# Mutating a nanobody against Leucine rich repeat containing 20

The target is Leucine rich repeat containing 20, from Otophysi.

Target sequence: METDGGGRGERRPENKRHHGRGERLAGQGPSTPRDCYRDLSDCGLVSFPDGVFKMIRSCTDNIHKISLANNQIKALSNKFFVTFTQLREVDLQGNVLSTLPEAVGNMEHLVSINLSKNKLTVFPERLTDVSSLQHISVEGNQITELPMEKLSLMPSLRSLDVRCNPLTADAVSFSHHFTLLT

Starting nanobody, numbered sequentially rather than by an antibody scheme: QVQLVESGGGLVQPGGSLRLSCAASGFTSSIAAMAWFRQAPGKEREGVSWLSLRDGSTTYVDSVKDRFTISRHNANNTVYLQMNMLKPEDTAIYYCAAGRDLLLLLVESNKNYWGQGTQVTVSS

Predicted complex (target, then binder):
Amino acid sequence: METDGGGRGERRPENKRHHGRGERLAGQGPSTPRDCYRDLSDCGLVSFPDGVFKMIRSCTDNIHKISLANNQIKALSNKFFVTFTQLREVDLQGNVLSTLPEAVGNMEHLVSINLSKNKLTVFPERLTDVSSLQHISVEGNQITELPMEKLSLMPSLRSLDVRCNPLTADAVSFSHHFTLLT
Amino acid sequence: QVQLVESGGGLVQPGGSLRLSCAASGFTSSIAAMAWFRQAPGKEREGVSWLSLRDGSTTYVDSVKDRFTISRHNANNTVYLQMNMLKPEDTAIYYCAAGRDLLLLLVESNKNYWGQGTQVTVSS
């Protein structure tokens, strides 16, 4: 295969840039997956301030995955989800979230959301409006009931992890088509 | 483990120009964004300009837009701030910052790396 500073396959560009950094193992033309990921985990964050969204508006369209894992975030605003419209994966594990903003339900491309080890007492029901969702974790929260009827109607859902929640005995008795981790 | 060294500060008259440089060394393979901040006497530190090393995009605060340009040297992990049409209000210590993501610099996470700063003084 190929490279370089250079190059495209058969046809060519390049510039790509090849190498802001990189001169050494920069042999990937990282086309897409790595450029789409933003790792903000373990960064001491207590909020995601709204003023930041104005500053990054021109560079959000290629962000498909964000990790905010292991911070101290108490809430995310609707602006977070309205701004990062192309998100496919979001990792919010290990924060102190008690809710999600309503705008999460309008995400059109979201495939996976991890809300493990937060402070949820109610399942974020707007997630059931996200037809693209395949994987949801709410492991390690304080949720007592699940909207299983709505969850069972989600067309793409493949797995739901609800372990380590104080669920009532009847919370998971509904028929469902996805893997339920209890 | 990342070290940032700024240079290029100094005394300049209003309307003049300066070019700041920031050289990054050490374990820089995880750095994906760099930025300039400034702190005027008696004021809080504020961001000035940001550069993504992933795609080359740049962002500026409104007060310096069209006067300052952030750029990089591909071969040596150096970022520049070209400052034109300088005003007394631009007098500050200018700091270089680097992080593993542009968003971390924008939210001023405690995981970013900082240089020691270089003084820029704009006075008659």

Every structure and binding outcome here is computed; none has been measured.

## 1. T28S+L103T+L104H

In the binder's CDR3, L103 rests against target R38, L40, I56 and F84, and L104 against target L40 and C43. T28, in CDR1, has no steady contact. Might T28S+L103T+L104H be expected to bind more poorly?

Prediction: Yes, poorer binding is expected, and the starting sequence remains the working design. No reliable pose emerges. Making two leucines polar probably costs hydrophobic packing, though the mutations cannot be judged separately.

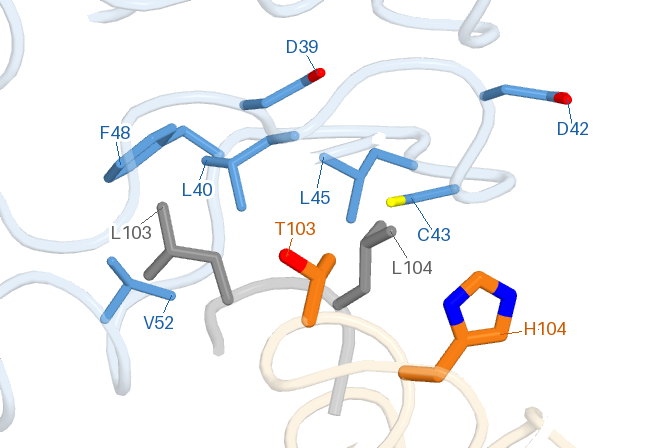
L103T+L104H near target L40, C43 and F48, with old side chains gray, new ones orange and target residues blue. In every panel, a dashed line is a polar contact in that particular model; the text counts only contacts that most of the models share.

## 2. W50S

W50, in the binder's CDR2, lies against target M55. Does W50S raise predicted binding?

Prediction: It does, and this mutant becomes the working design. Serine only grazes M55, and the pose shifts. Binder D62 gains a salt bridge with target R57, and binder V107 reaches target L40 as binder D101 leaves it. Binder D55 also nears the like-charged target D35. Removing the bulky ring may let the nanobody settle better overall.

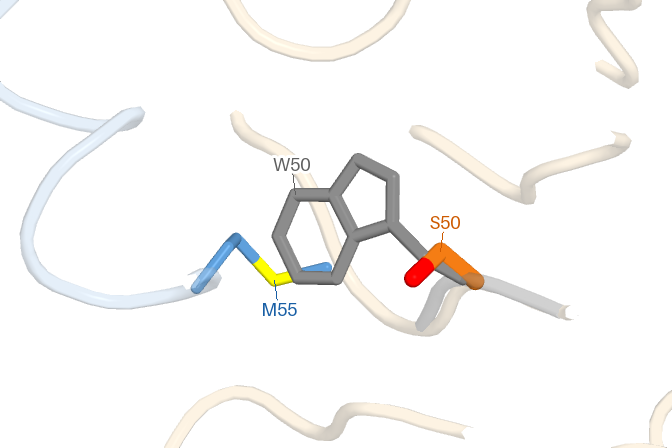
W50S beside target M55, with the old binder laid onto the new pose.

## 3. D55N+T58A+L102F

Binder D55 sits near target D35, binder T58 brushes target S58 and C59, and CDR3's L102 leans on target I56. Is modelled binding preserved, improved or reduced following D55N+T58A+L102F?

Prediction: Reduced, so the mutant is dropped. In a different pose, N55 skims target E2 and D35, A58 has no steady partner, and F102 meets target R38, I56 and C59. The rearrangement may outweigh any relief of charge repulsion.

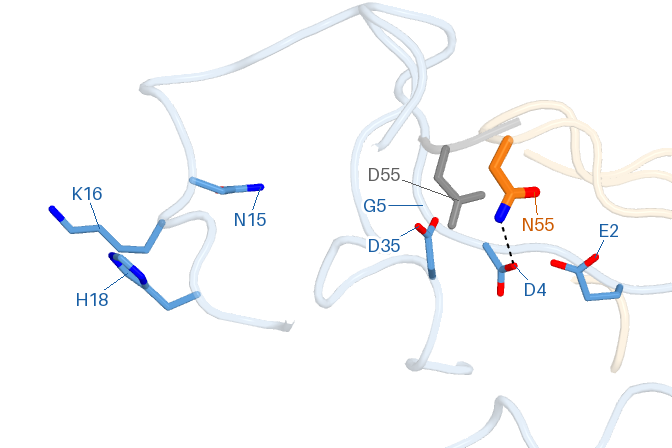
D55N with target E2, N15 and D35.

## 4. L103V

Binder L103 now nestles among target R38, L40, F48 and F84. Might L103V be expected to weaken binding?

Prediction: Yes, it should bind more poorly, and leucine stays. Valine keeps all those partners but F84. Binder R100 gains a salt bridge with target D39, but binder L106 loses target I56 and binder V107 loses target L40. In this setting, the shorter side chain seems to loosen the surrounding packing.

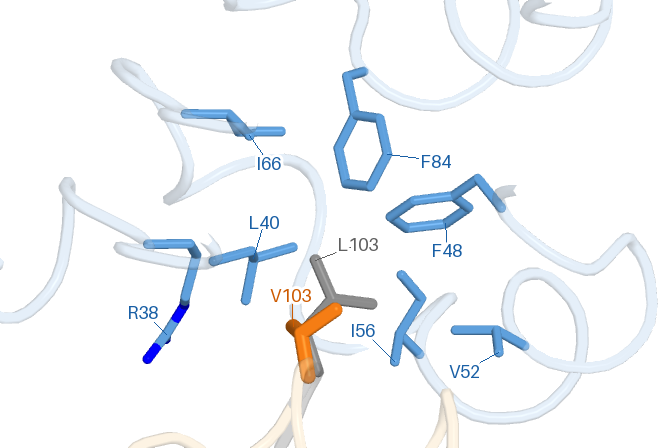
L103V among target R38, L40, F48 and F84.

## 5. V107W

V107, in the binder's CDR3, fits against target L40, F48, P49 and V52. Does V107W raise predicted binding?

Prediction: It doesn't; it lowers it sharply, and valine is kept. The mutant cannot be placed with confidence. Tryptophan is hydrophobic too, but probably too large for this nonpolar niche.

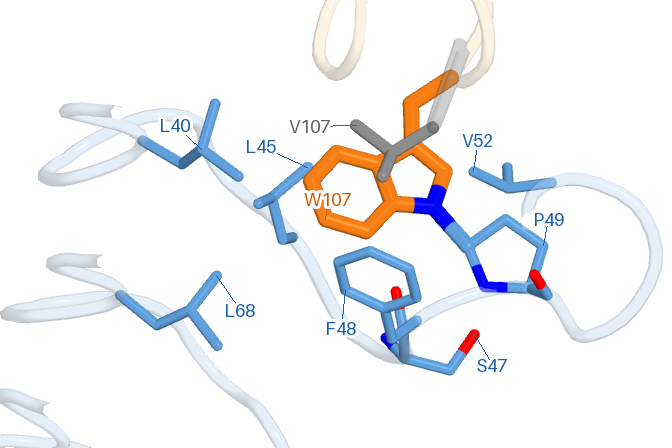
V107W with target L40, F48, P49 and V52.

## 6. R54Q+L103W+L106F

CDR2's R54 grazes target R34 and D35. Binder L103 contacts target R38, L40, F48 and F84, while CDR3's L106 lies on the target's helical V52, M55 and I56. Is modelled binding preserved, improved or reduced following R54Q+L103W+L106F?

Prediction: Greatly reduced, with no dependable pose, so the working design stands. Two aromatic replacements may overcrowd the interface, although no single mutation can be blamed.

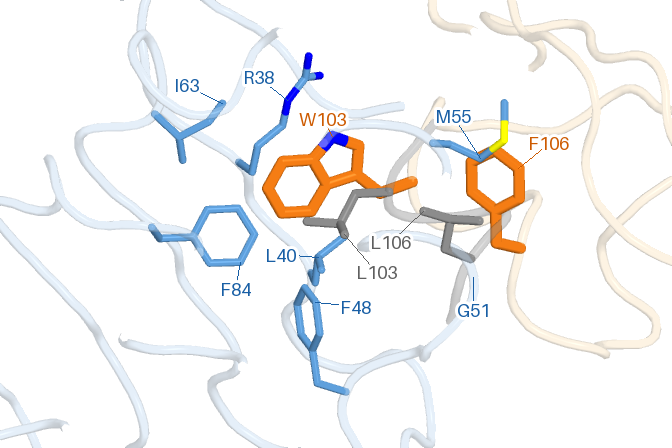
L103W+L106F near target R38, L40, F48 and M55.

## 7. K111R

K111, late in the binder's CDR3, touches target C43. Might K111R be expected to bind more poorly?

Prediction: No; binding should be similar, and lysine stays. Arginine keeps the C43 contact and, in a shifted pose, hydrogen-bonds to the backbone of target D42. The new bond may do little more than replace one with water.

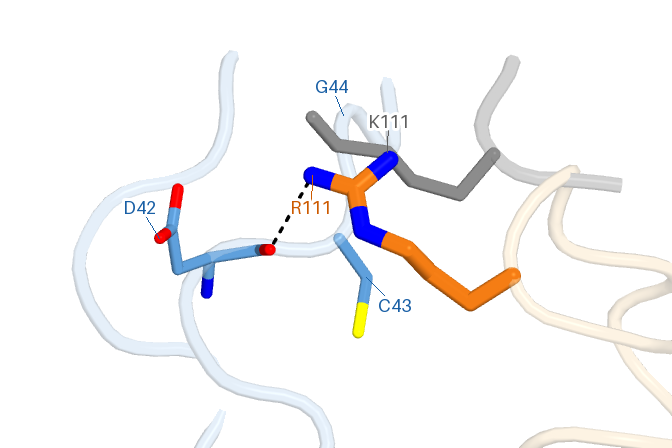
K111R beside target D42, C43 and G44.

## 8. T59Y+D101E+L106F

CDR2's T59 touches target M55 and C59 and hydrogen-bonds to the M55 backbone. CDR3's D101 forms a salt bridge with target R38, and binder L106 covers target V52, M55 and I56. Does T59Y+D101E+L106F raise predicted binding?

Prediction: It doesn't; it lowers it, and nothing is carried forward. Y59 keeps the hydrogen bond while touching M55 and I56, and E101 keeps the salt bridge, but F106 holds only M55. Binder L103 loses target F48 and F84, and binder R100 loses its bond to target D39. Poorer hydrophobic packing is a plausible cause.

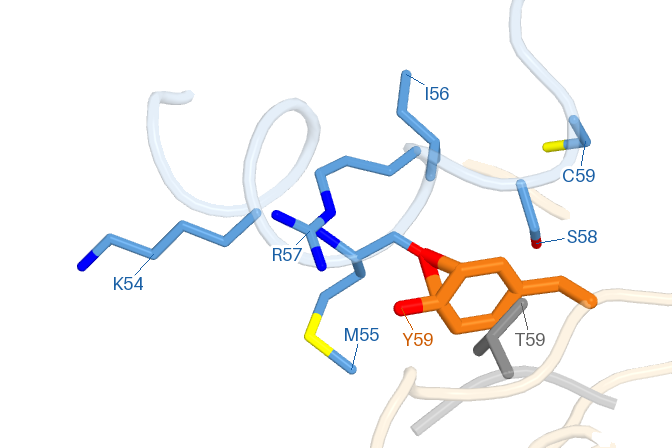
T59Y with target M55, I56 and C59.

## 9. R54H

Binder R54 makes only glancing contact with target R34 and D35. Is modelled binding preserved, improved or reduced following R54H?

Prediction: Preserved, and the working design is unchanged. The pose shifts and histidine finds no steady partner, which suggests that the arginine's contacts contribute little.

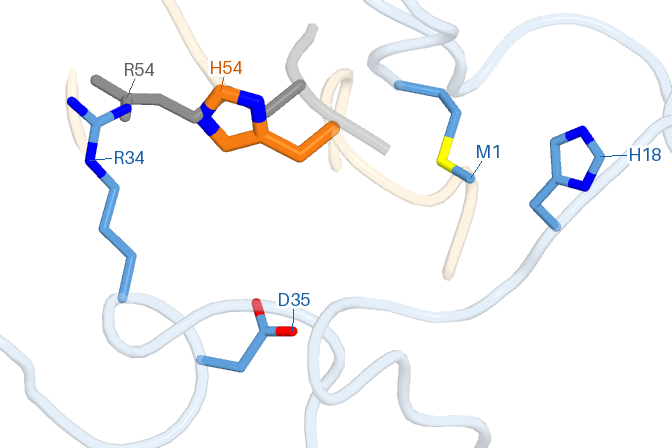
R54H with target H18, R34 and D35.

## 10. R54T+G56T+T58S

In the binder's CDR2, R54 lightly touches target R34 and D35, G56 skims target N15, and T58 brushes target S58 and C59. Might R54T+G56T+T58S be expected to bind more poorly?

Prediction: No; similar binding is expected, and the mutant is not adopted. T54 and T56 make no lasting contact, while binder S58 keeps threonine's faint ones. These positions appear peripheral enough to tolerate small polar residues.

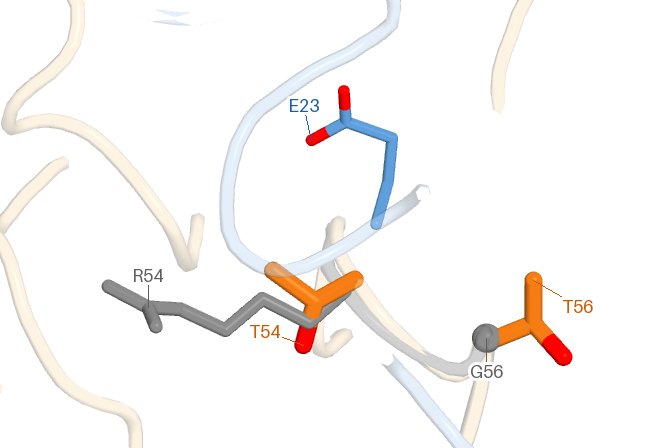
R54T+G56T with target E23, the old binder laid onto the new pose.

## 11. L106A

Binder L106 spans V52, M55 and I56 on the target's helix. Does L106A raise predicted binding?

Prediction: It doesn't; it lowers it greatly, so leucine remains. No trustworthy pose is found. Alanine's methyl group presumably cannot cover this hydrophobic patch, pointing to L106 as an anchor.

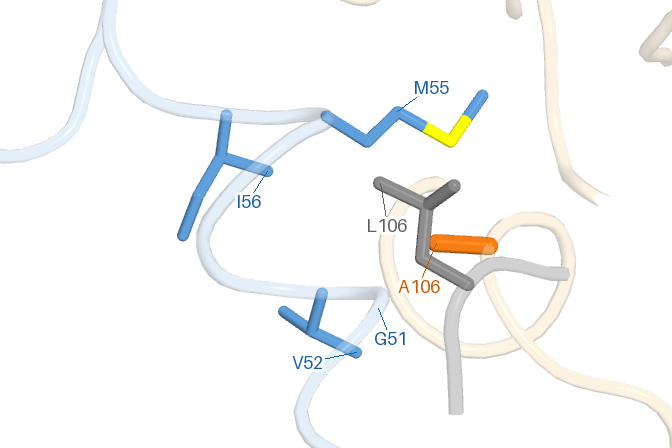
L106A against target V52, M55 and I56.

## 12. R54G+G99S+R100P

In the binder's CDR3, R100 hydrogen-bonds to the backbone of target D39 and S41, and G99 has no steady contact. Binder R54 grazes target R34 and D35. Is modelled binding preserved, improved or reduced following R54G+G99S+R100P?

Prediction: Severely reduced, without a reliable pose, and the mutant is set aside. Proline cannot donate those hydrogen bonds and may distort the loop, though its effect is not isolated.

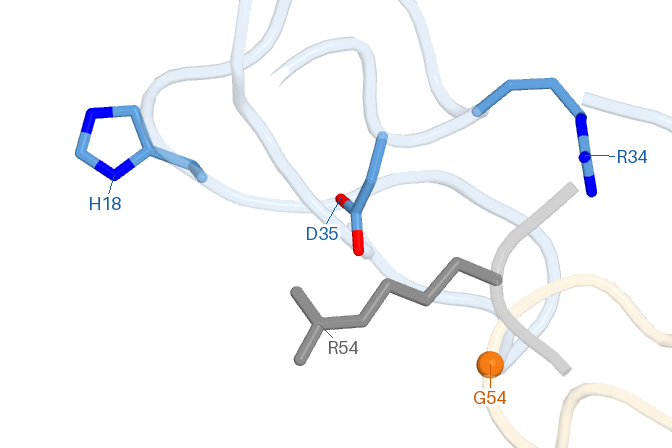
R54G with target H18, R34 and D35.

## 13. R54G+E108G

Binder R54 just reaches target R34 and D35, while CDR3's E108 has no stable target partner. Might R54G+E108G be expected to bind more poorly?

Prediction: No; it should bind better, and it becomes the working design. Neither glycine makes steady contact, but the pose shifts. Binder D62 moves its salt bridge from target R57 to K54, and binder S109 settles against target C43. Binder D55 escapes target D35, while binder R100 loses its bond to target D39. Added flexibility and less repulsion may help, but neither mutation can take sole credit.

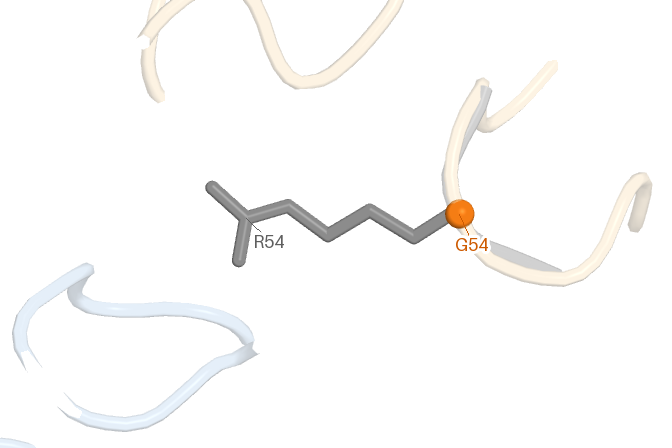
R54G, with the old binder laid onto the new pose and no target residue close enough to draw.

## 14. L104Q

Binder L104 now rests on target L40 alone. Does L104Q raise predicted binding?

Prediction: It does, and the mutation joins the working design. Glutamine touches target L40 and C43 and hydrogen-bonds to the backbone of target D39. It seems to suit a loop that offers both nonpolar side chains and exposed backbone.

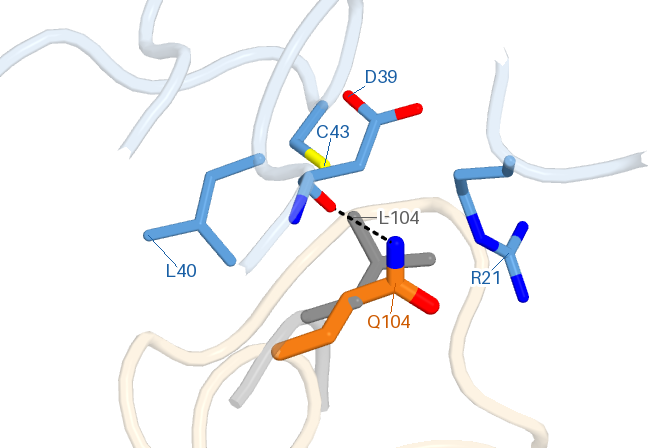
L104Q with target D39, L40 and C43.

## 15. G99S

Binder G99, at the start of CDR3, has no steady target contact. Is modelled binding preserved, improved or reduced following G99S?

Prediction: Reduced, so the working design stands. Serine finds no partner either, and binder Q104 loses target C43 as the pose shifts. The effect is probably indirect, through loop shape.

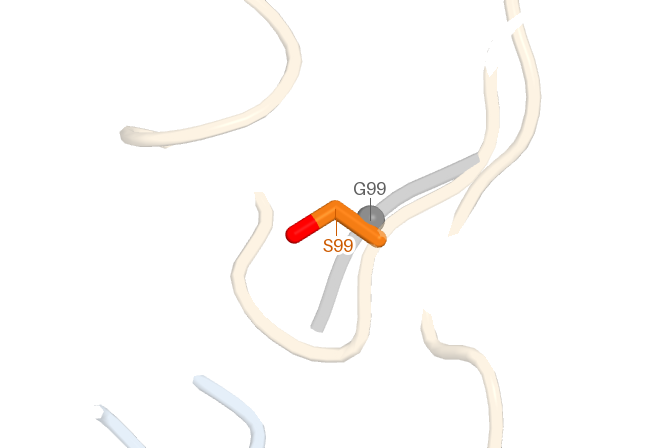
G99S, with the old binder laid onto the new pose and no target residue within drawing range.

## 16. Q104D

Binder Q104 contacts target L40 and C43 and bonds to the backbone of target D39. Might Q104D be expected to bind more poorly?

Prediction: Yes, poorer binding is expected, and glutamine stays. Aspartate retains only L40. Binder R100 regains its bond to target D39, but binder D62 loses its salt bridge with target K54. Aspartate is shorter, lacks glutamine's hydrogen-bond donor and brings negative charge near D39, any of which could hurt.

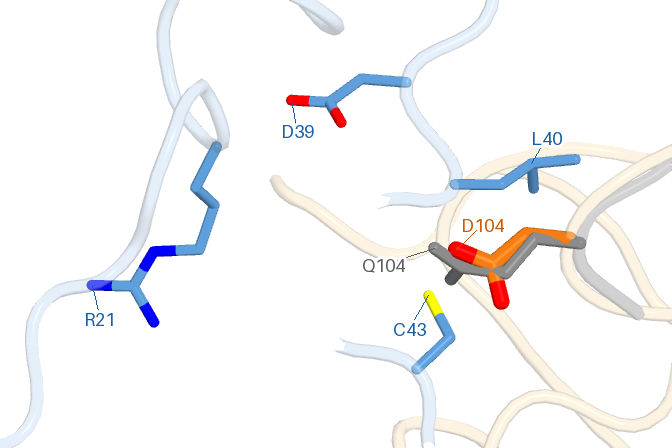
Q104D with target D39, L40 and C43.

## 17. L106I

Binder L106 currently lies against target V52 and M55. Does L106I raise predicted binding?

Prediction: It doesn't; it lowers it, and leucine is retained. Isoleucine keeps both contacts and adds target I56, yet binder V107 loses target P49. Branching closer to the backbone may nudge the loop out of its better fit.

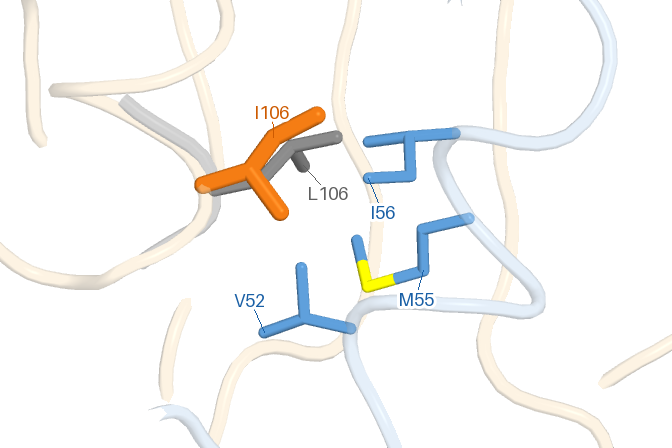
L106I against target V52, M55 and I56.

## 18. A33E+G99S+L103V

Binder L103 now touches target R38, L40 and I56, while CDR1's A33 and CDR3's G99 lack steady contacts. Is modelled binding preserved, improved or reduced following A33E+G99S+L103V?

Prediction: Improved, and all three mutations are kept. V103 meets target R38, I56 and C59, while E33 and S99 have no steady partners. Binder L102 gains target I56, although binder Q104 loses target C43 and binder V107 loses target L40. The contacts do not readily explain the gain. G99S and L103V each fare worse alone in earlier mutants, so their effects apparently depend on context, and A33E is never tested by itself.

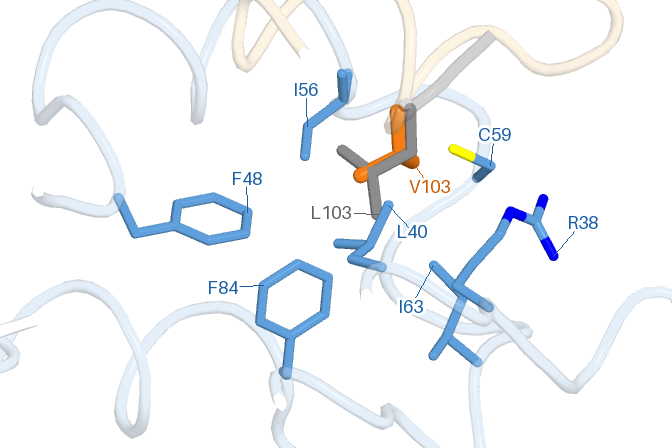
L103V among target R38, L40, I56 and C59.

## Which design comes out best?

Mutant 18 does, and it is predicted to bind far better than the start, with a confidently modelled interface. It carries A33E+W50S+R54G+G99S+L103V+L104Q+E108G.

Final sequence: QVQLVESGGGLVQPGGSLRLSCAASGFTSSIAEMAWFRQAPGKEREGVSSLSLGDGSTTYVDSVKDRFTISRHNANNTVYLQMNMLKPEDTAIYYCAASRDLVQLLVGSNKNYWGQGTQVTVSS

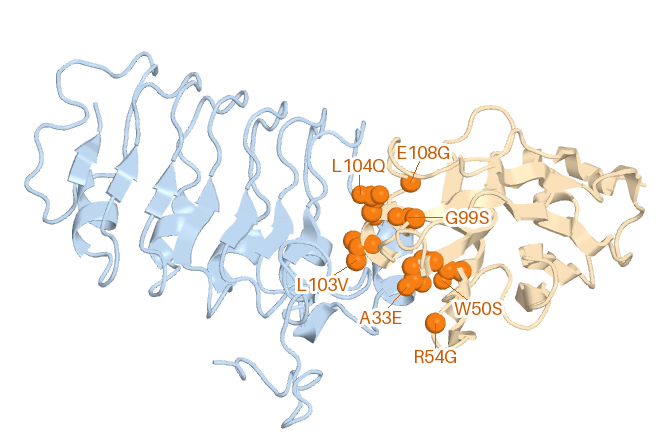
The final complex, with the target pale blue, the binder pale orange and side chains that differ from the start as orange spheres.

## What does this target want from a binder?

The predictions favor a CDR3 with medium-sized aliphatic side chains. Binder position 106 does best as leucine on target V52, M55 and I56, ahead of isoleucine and far ahead of alanine. Valine suits binder 107, ending up against target L45 and F48. Binder L102 covers target I56, and binder 103 takes leucine or valine, depending on the surrounding sequence.

Polar contacts frame this core. Binder D101 and framework D62 form salt bridges with target R38 and K54, respectively. Binder S109, N110 and K111 gather around target C43, with N110 and K111 hydrogen-bonding to the target's backbone. At binder 104, glutamine is favored over leucine or aspartate, though only its contact with target L40 is evident in the final model.

At the margins, the predictions favor serine over tryptophan at binder 50 and tolerate varied residues at 54. They argue against tryptophan at 107 and, less certainly because the evidence comes from combined mutations, against aromatics at 102, 103 and 106 or proline at 100.